# Minibinder variants against a spore coat protein

The target is a spore coat protein from the Terrabacteria group, possibly a single domain of it.

Target sequence: MNCTNKNGNCINEILSVILVLQENACPENCLDTCDRPMLGGGANCLICNTRPVMLYTCCANGQPWSMPIAKEATACAAGTTSDTCSTVFRVEKIEGNCCTFRVLVTNPDETSLNPYVSTNSFFTMDCSCLCCIRCLTDCYVDCVC

Starting binder: GSTLELKSGNLYFKIVREIIDGKEEFFLYVYYNDVELSSGLLRFSKEEALKKFEKIFSELIEGFEELIEEFEEFFNQ

Predicted complex (target, then binder):
């Protein structure tokens, strides 16, 4: 049993690391320039910019946190995944215990190798309320850098 | 390739230098209590790597400024 990791401290610390890694995974040059041609070949680099996570609050009986994918949508019950609700998120900002996440949705393009698409739906929660985070496979998500 | 390892509290960092297609490439691996947090995220050319790693380490490693010279010597080998 690992009793040295308090839920609030370890989860905040892990999310903080994930945030720093995500911020530094994007190419510094977000503009196409003549000294870095992107024609036909692109760079031969690994392009993962997101560690998707699922979040579990201490009072949810093991069900993952669920949030609407649209800003104007109604609330989602814990554990719910649907056309309007998602349980997969990207950490975007941390200020003390206030952690802000972007909602991700399953990519509807079945031919794409990118499993998630970003939304402009964000929420902020007190990360001390989390008892578990589950890191999913690293991936690329467009329009988050 | 050569390897540099750094520890800070519950974090363990491993930088691997490799030659790929005639170019130096640098990979950063980050572990929290033996759980890898970095898989697939961090591969940099030599030109980008020093600045990126210094930024990452200054945010994540307490007292990194005391290690900067050792770290830069690794890049200049």
């Amino acid at each position: 049993m690992n009793c040295t990791n308090k839920n609030g401290n370890c989860i905040n610390e892990i999310l903080s690391v994930i945030l720093v890694l995500q911020e530094n995974a994007c190419p510094e040059n977000c503009l196409d320039t003549c000294d870095r041609p992107m024609l036909g070949g692109g760079a031969n680099c690994l392009i993962c910019n997101t560690r998707p996570v699922m979040l579990y609050t201490c009072c949810a009986n093991g069900q993952p946190w669920s949030m609407p994918i649209a800003k104007e949508a109604t609330a989602c019950a814990a554990g719910t995944t649907s056309d309007t609700c998602s349980t997969v998120f990207r950490v975007e900002k941390i200020e003390g215990n206030c952690c802000t996440f972007r909602v991700l949705v399953t990519n509807p393009d079945e031919t794409s190798l990118n499993p998630y698409v970003s939304t402009n739906s964000f929420f902020t929660m007190d990360c001390s309320c989390l008892c578990c985070i589950r890191c999913l496979t690293d991936c690329y998500v467009d329009c988050v850098c | 390739g050569s390897t540099l390892e750094l520890k800070s509290g519950n974090l363990y960092f491993k930088i691997v230098r490799e030659i790929i297609d005639g170019k130096e490439e640098f990979f950063l691996y980050v572990y929290y209590n033996d759980v890898e947090l970095s898989s697939g995220l961090l591969r940099f050319s030599k030109e980008e790597a020093l600045k990126k790693f210094e930024k990452i380490f200054s945010e994540l490693i307490e007292g990194f400024e005391e290690l900067i010279e050792e770290f830069e010597e690794f890049f200049n080998q």

All structures and binding changes here are computational predictions, and none has been checked by experiment.

Variant 1. Swapping S39L into the starting design is predicted to make it a stronger binder. The loop serine offers only a backbone hydrogen bond to target D138, whereas leucine nestles against target L21, Q22, N49, T50 and R51, probably burying surface that serine leaves open. The binder repositions, with its G40 taking over the bond to D138 and its K52 bonding to the backbone of target N24. This becomes the running best.

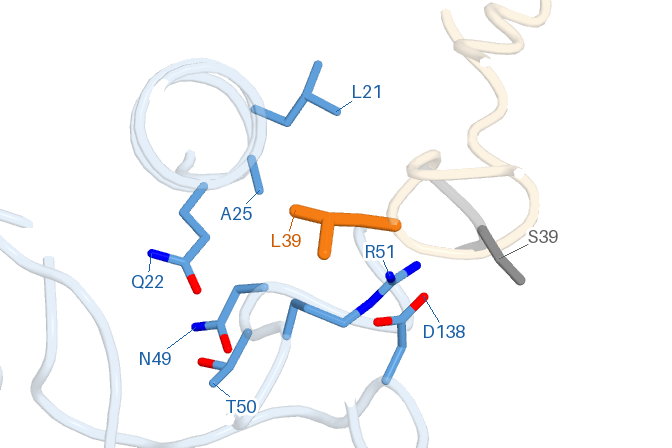
S39L near target L21, Q22, N49, T50 and R51, with the old side chain gray, the new one orange and target residues blue. In every panel, a dashed line is a polar contact in that particular model; some don't hold up in repeat predictions, and the text doesn't count them.

Variant 2. Introduced into the running best, L37M/L60N produces a large predicted loss in binding. Binder L37, in a loop, covers target I14 and V17, and L60, in helix 1, covers V17 and V20. After the swaps, the complex cannot be modelled reliably. A polar asparagine against valines is a plausible cause, but neither swap is tested alone.

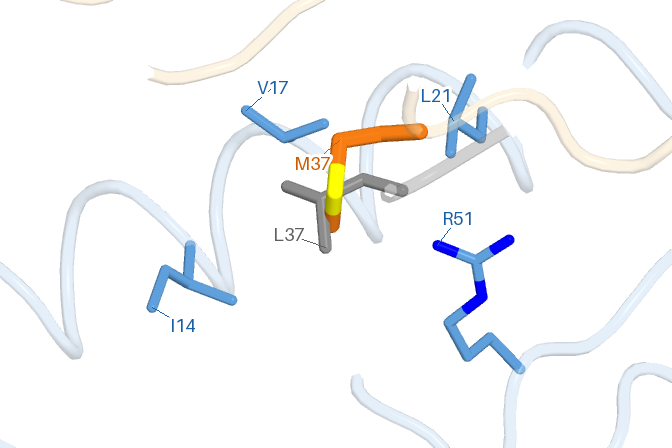
L37M with target I14, V17, L21 and R51.

Variant 3. The predicted annotation for K52Y is affinity-reducing. The lysine, in binder helix 1, lies against target N24 and hydrogen-bonds to the backbone of N24 and C26. Tyrosine keeps the N24 contact but makes neither bond, and the binder moves. The flexible, amine-tipped lysine seems better able to reach this exposed backbone than a rigid ring.

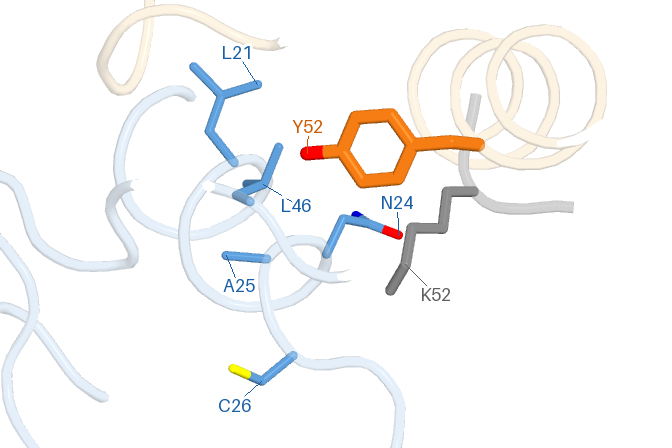
K52Y with target L21, N24, A25 and C26.

Variant 4. Swapping in L37F is expected to leave binding about as strong as before. Phenylalanine keeps leucine's contact with target I14 but loses V17. The binder settles differently: its L39 leaves target L21, Q22 and N49 for I14 and V17, and its N10 gains a hydrogen bond to target E13. Gains and losses appear to cancel, and L37 stays.

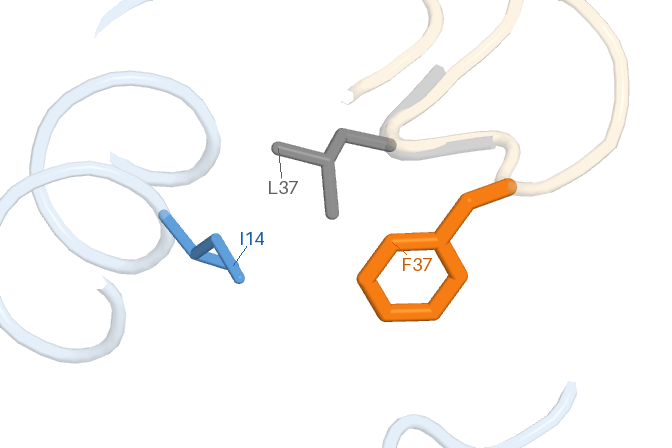
L37F with target I14, the old binder overlaid on the new pose.

Variant 5. Introduced into the running best, K55W produces a predicted loss in binding. The lysine in binder helix 1 only grazes target N24, while tryptophan rests against both V20 and N24. Binder E59 also ceases to sit near the like charge of target E23. Both changes look favorable, so the contacts do not explain the result.

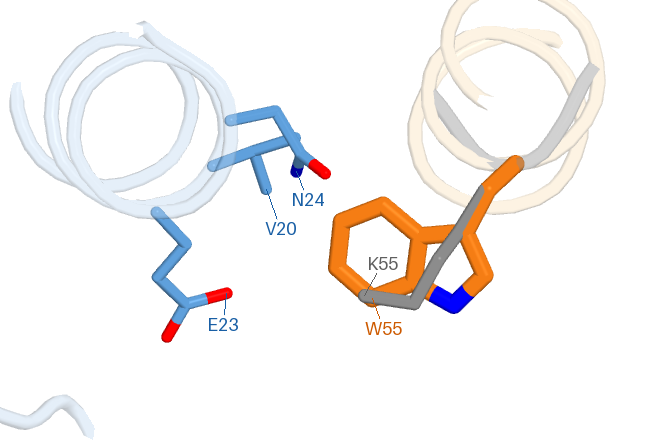
K55W with target V20, E23 and N24, the old binder overlaid on the new pose.

Variant 6. The predicted annotation for E25K/E36W is strongly affinity-reducing. Binder E25, in strand 3, has no lasting contact with the target, and E36, in a loop, just brushes target R51. The variant has no dependable bound structure. Replacing an acid near an arginine with a bulky ring could be costly, although the two swaps cannot be separated here.

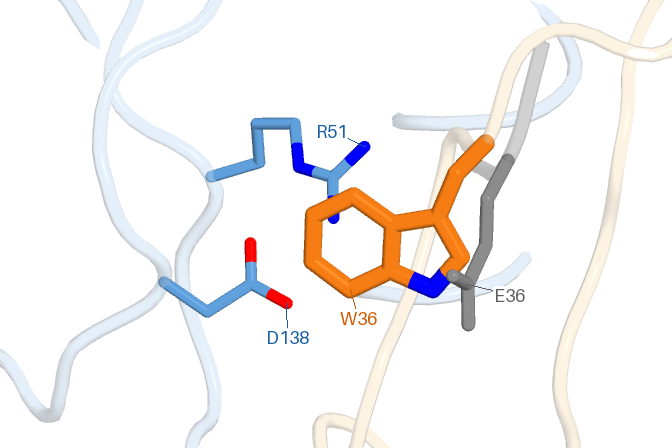
E36W with target R51 and D138.

Variant 7. Swapping in L39V/L60I is predicted to weaken binding. Valine at binder position 39 keeps target L21, Q22, T50 and R51 but no longer reaches N49. Isoleucine at 60 meets V17 and V20, as leucine does. Valine's shorter reach may matter, as may isoleucine's branching close to the helix backbone, and the loss cannot be assigned to either.

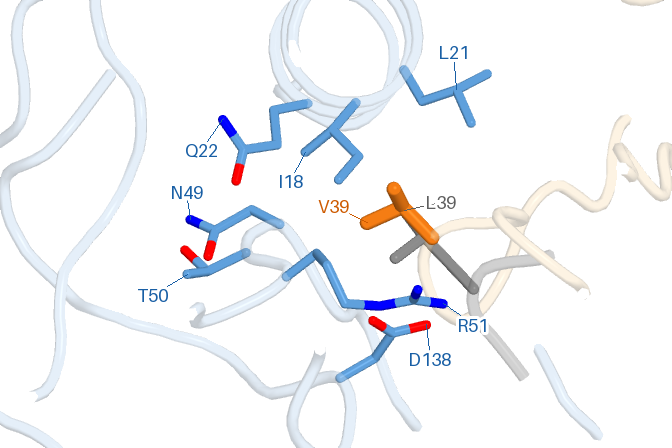
L39V with target L21, Q22, N49, T50 and R51.

Variant 8. Introduced into the running best, E25R produces no net change in predicted binding. Neither side chain at this strand 3 position holds a contact with the target, though binder L42 picks up target I47. The swap is not kept. Since a positive charge is tolerated here, E36W becomes the likelier, though unproven, cause of the loss in variant 6.

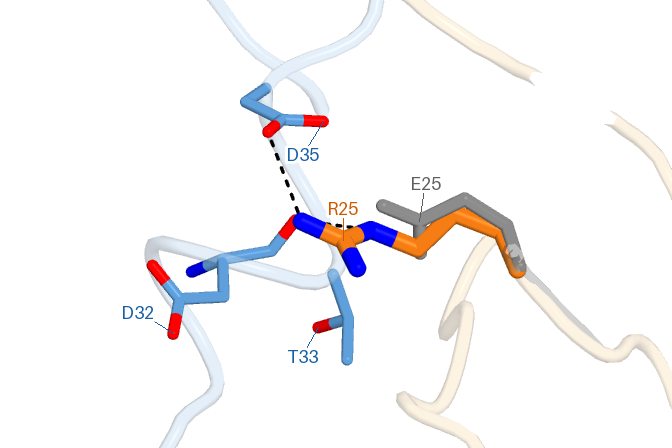
E25R with target D32, T33 and D35, the old binder overlaid on the new pose.

Variant 9. The predicted annotation for L39N is affinity-reducing. Asparagine hydrogen-bonds to target D138 but gives up leucine's contacts around L21, Q22 and N49 to R51. The binder reorients, gaining a backbone bond from its L37 to target R51 while losing those from G40 to target D138 and K52 to target N24. The new polar bonds apparently do not make up for the lost packing.

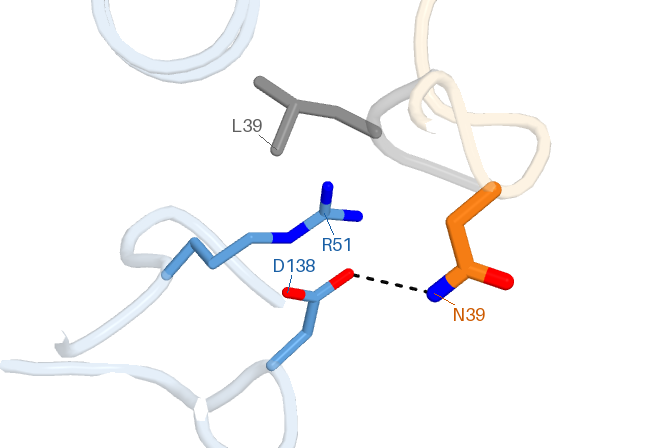
L39N with target R51 and D138, the old binder overlaid on the new pose.

Variant 10. Swapping in R43Q/I56E is predicted to leave a much weaker binder, with no trustworthy placement on the target. Binder R43, in strand 4, only skims target N44, whereas I56, in helix 1, sits against V20, L21 and N24. A charge on that largely nonpolar patch is the more likely problem, but this pair does not isolate it.

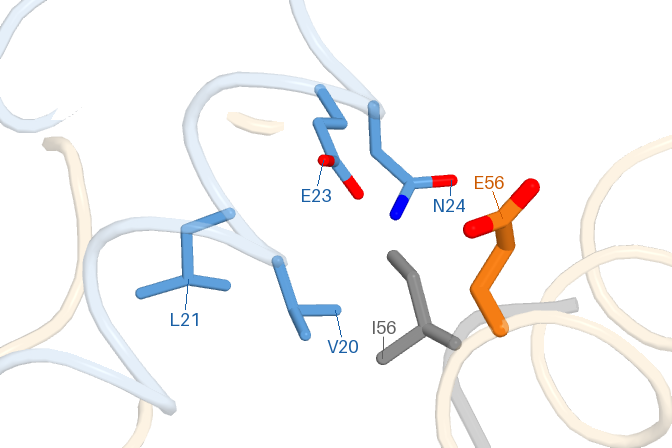
I56E with target V20, L21, E23 and N24.

Variant 11. Introduced into the running best, L60W produces a large predicted loss in binding. Leucine fits against target V17 and V20, and with tryptophan the binder finds no convincing docked position. Both residues are hydrophobic, which suggests that the ring is too big for the space between binder helix 1 and the target helix.

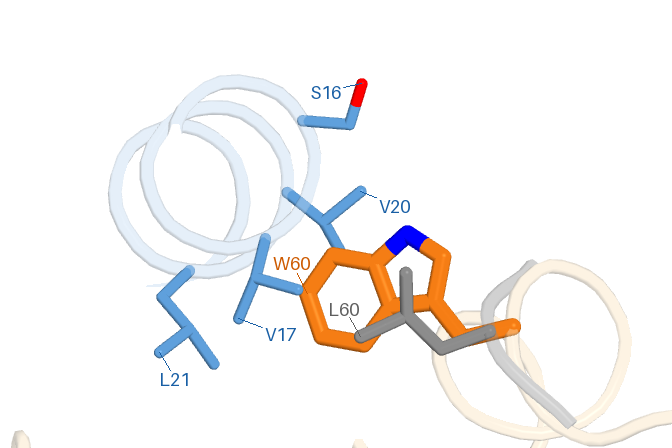
L60W with target S16, V17, V20 and L21, the variant overlaid on the earlier design's pose.

Variant 12. The predicted annotation for G40K is affinity-neutral. Glycine and lysine make the same hydrogen bond from the binder's loop backbone to target D138, and binder L42 adds a contact with target L46. A bond made by the main chain presumably gains little from the added side chain. G40 stays.

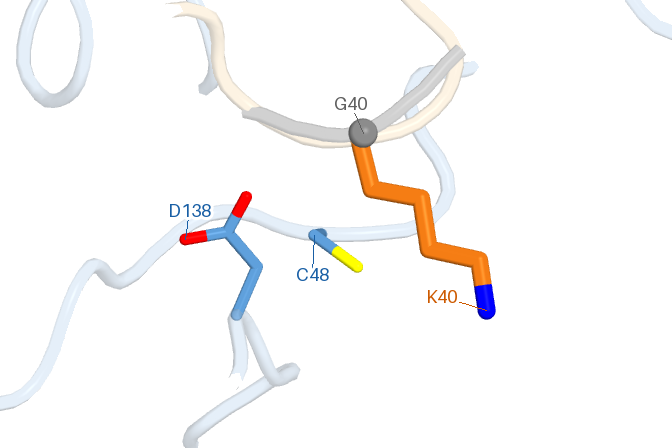
G40K with target C48 and D138.

Variant 13. Swapping in L39N/F44V is expected to weaken binding greatly. Asparagine again loses leucine's packing, leaving a backbone bond to target D138, and the binder slides so that its L41 meets target L21 and N49. Position 44, in binder strand 4, makes no consistent target contact with either residue. The loss exceeds that of L39N alone, so F44 may help support the binder's own fold.

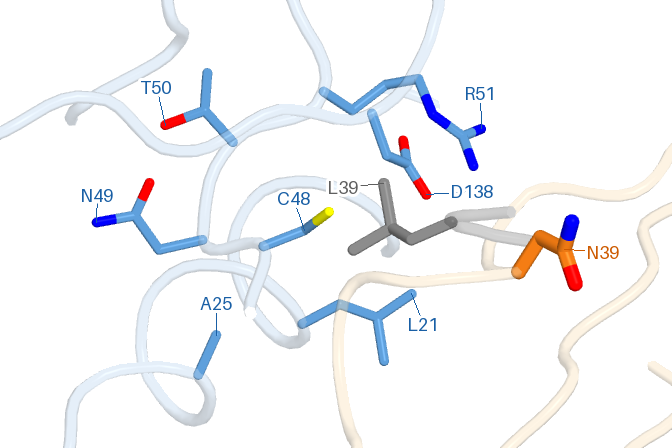
L39N with target L21, N49, T50, R51 and D138.

Variant 14. Introduced into the running best, L39Y produces a predicted loss in binding. Tyrosine makes only glancing contact with target R51 and D138, in place of leucine's snug fit. The binder moves, its L41 reaching target C48 and D138 while its G40 loses the bond to D138. The ring seems too large or too rigid for the space leucine fills.

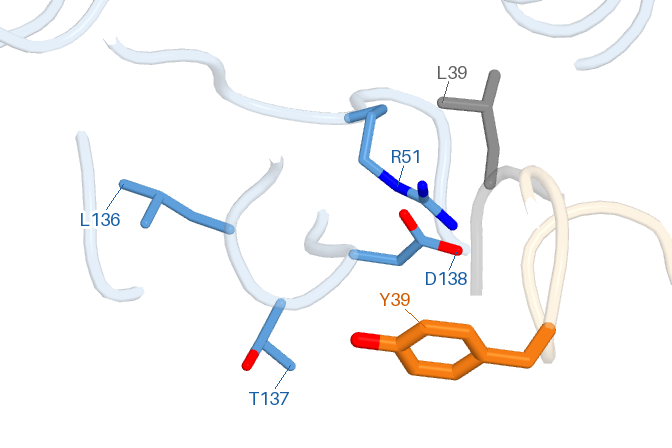
L39Y with target R51, L136, T137 and D138, the old binder overlaid on the new pose.

Variant 15. The predicted annotation for Y32K/R43E is strongly affinity-reducing. Binder Y32, in strand 3, lies across target C10, E13 and I14 and hydrogen-bonds to E13. Lysine forms a salt bridge with E13 and keeps I14 but loses C10, while glutamate at 43 drops arginine's faint contact with target N44. The binder shifts and its G40 lets go of target D138. Losing the ring's broad coverage may outweigh the salt bridge, though R43E could contribute.

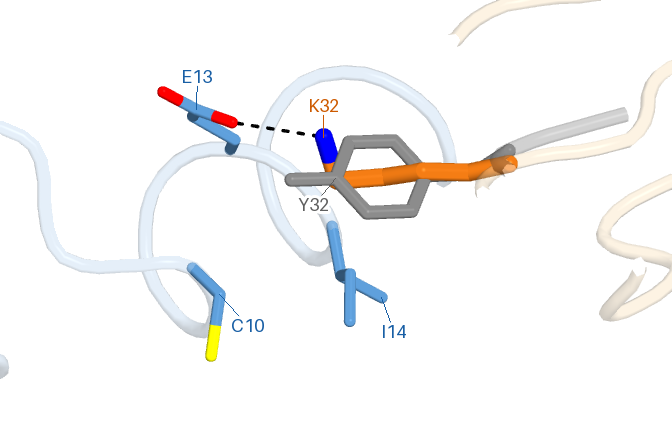
Y32K with target C10, E13 and I14.

Variant 16. Swapping in E36D is predicted to give a stronger binder. Glutamate hardly meets target R51, whereas aspartate hydrogen-bonds to it through the backbone, and binder L39 extends its contacts to target D138. The charge is unchanged, so the shorter side chain may work by favoring a better loop shape. This is the new running best.

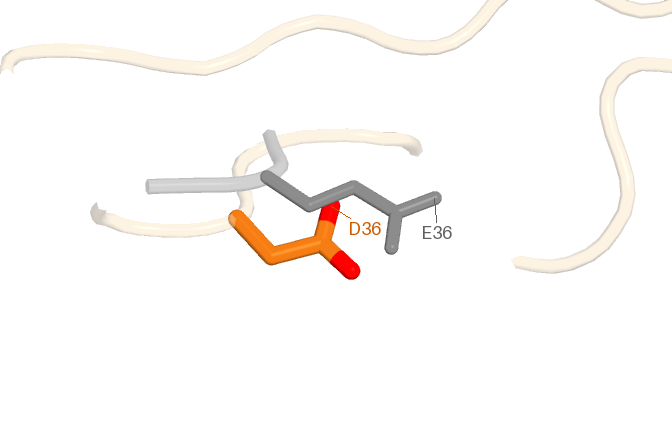
E36D, with no target residue near enough to be drawn.

Variant 17. Introduced into the running best, V35I/L41P produces a predicted gain in binding. Isoleucine lightly meets target I14, which valine does not reach, and proline gives up leucine's marginal contacts with target C45 and L46. Binder L42 gains target L21 and A25, while binder K52 loses its bond to N24 and I56 loses L21. Proline may stiffen the loop and seat L42, but neither swap can take the credit alone. Both are carried forward.

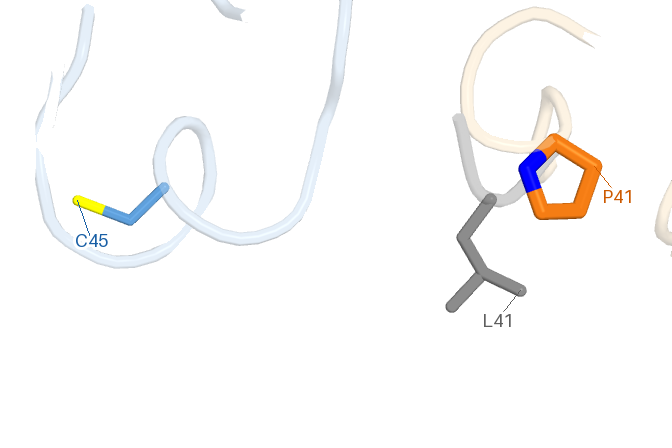
L41P with target C45.

Variant 18. The predicted annotation for K51R is affinity-neutral. In binder helix 1, arginine turns lysine's slight contact with target E28 into a salt bridge. Such a pair at the rim of the interface probably competes with water and adds little. The swap is not kept.

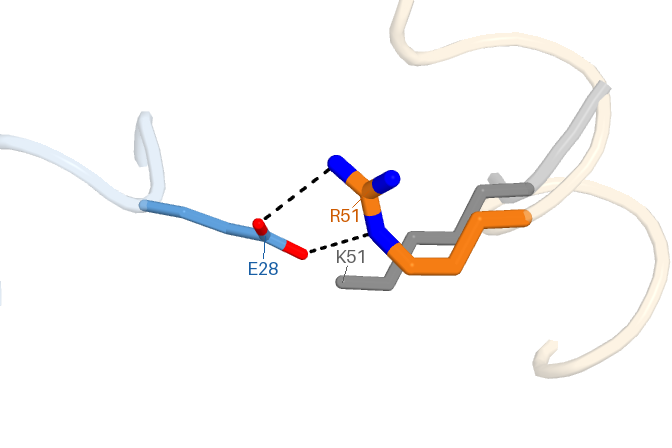
K51R with target E28.

The best design overall is variant 17, which carries V35I/E36D/S39L/L41P. It is predicted to bind far better than the starting design, and its interface is modelled with confidence.

Final binder: GSTLELKSGNLYFKIVREIIDGKEEFFLYVYYNDIDLSLGPLRFSKEEALKKFEKIFSELIEGFEELIEEFEEFFNQ

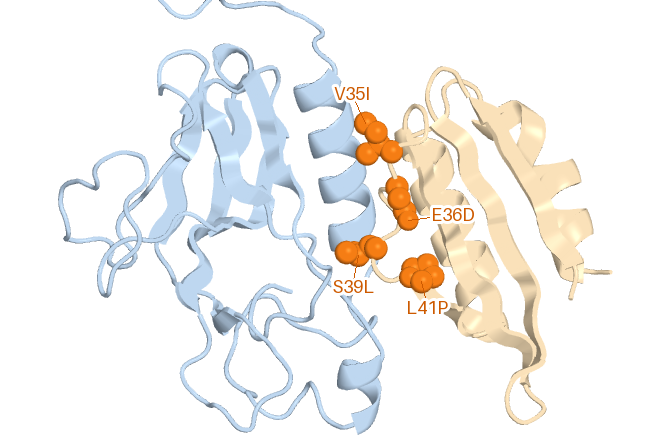
The whole final complex, with the target pale blue, the binder pale orange and side chains that differ from the start as orange spheres.

The predictions favor a binder that covers the target's helical stripe of I14, V17, V20 and L21 with medium-sized aliphatic side chains, here binder L11, V30, L37, L42, I56 and L60. Tyrosine at 32 covers the C10 and E13 end. At 39 they favor leucine, which bridges target L21 and Q22 to the loop from C48 to R51, over serine, asparagine and tyrosine, and possibly over valine.

The favored polar contacts come largely from the binder's loop backbone, with D36 and S38 bonding to target R51 and G40 to target D138. Aspartate is preferred at 36, and I35 and P41 help as a pair. Lysine suits 52, where it finishes in a salt bridge with target E28, and 55, beside target N24.

The predictions argue against large rings at binder positions 39, 52, 55 and 60, although phenylalanine is tolerated at 37. Polar residues at 56 and 60 and lysine at 32 also look unfavorable, though each appears only alongside another swap. Arginine at 25 or 51 and lysine at 40 bring no expected benefit.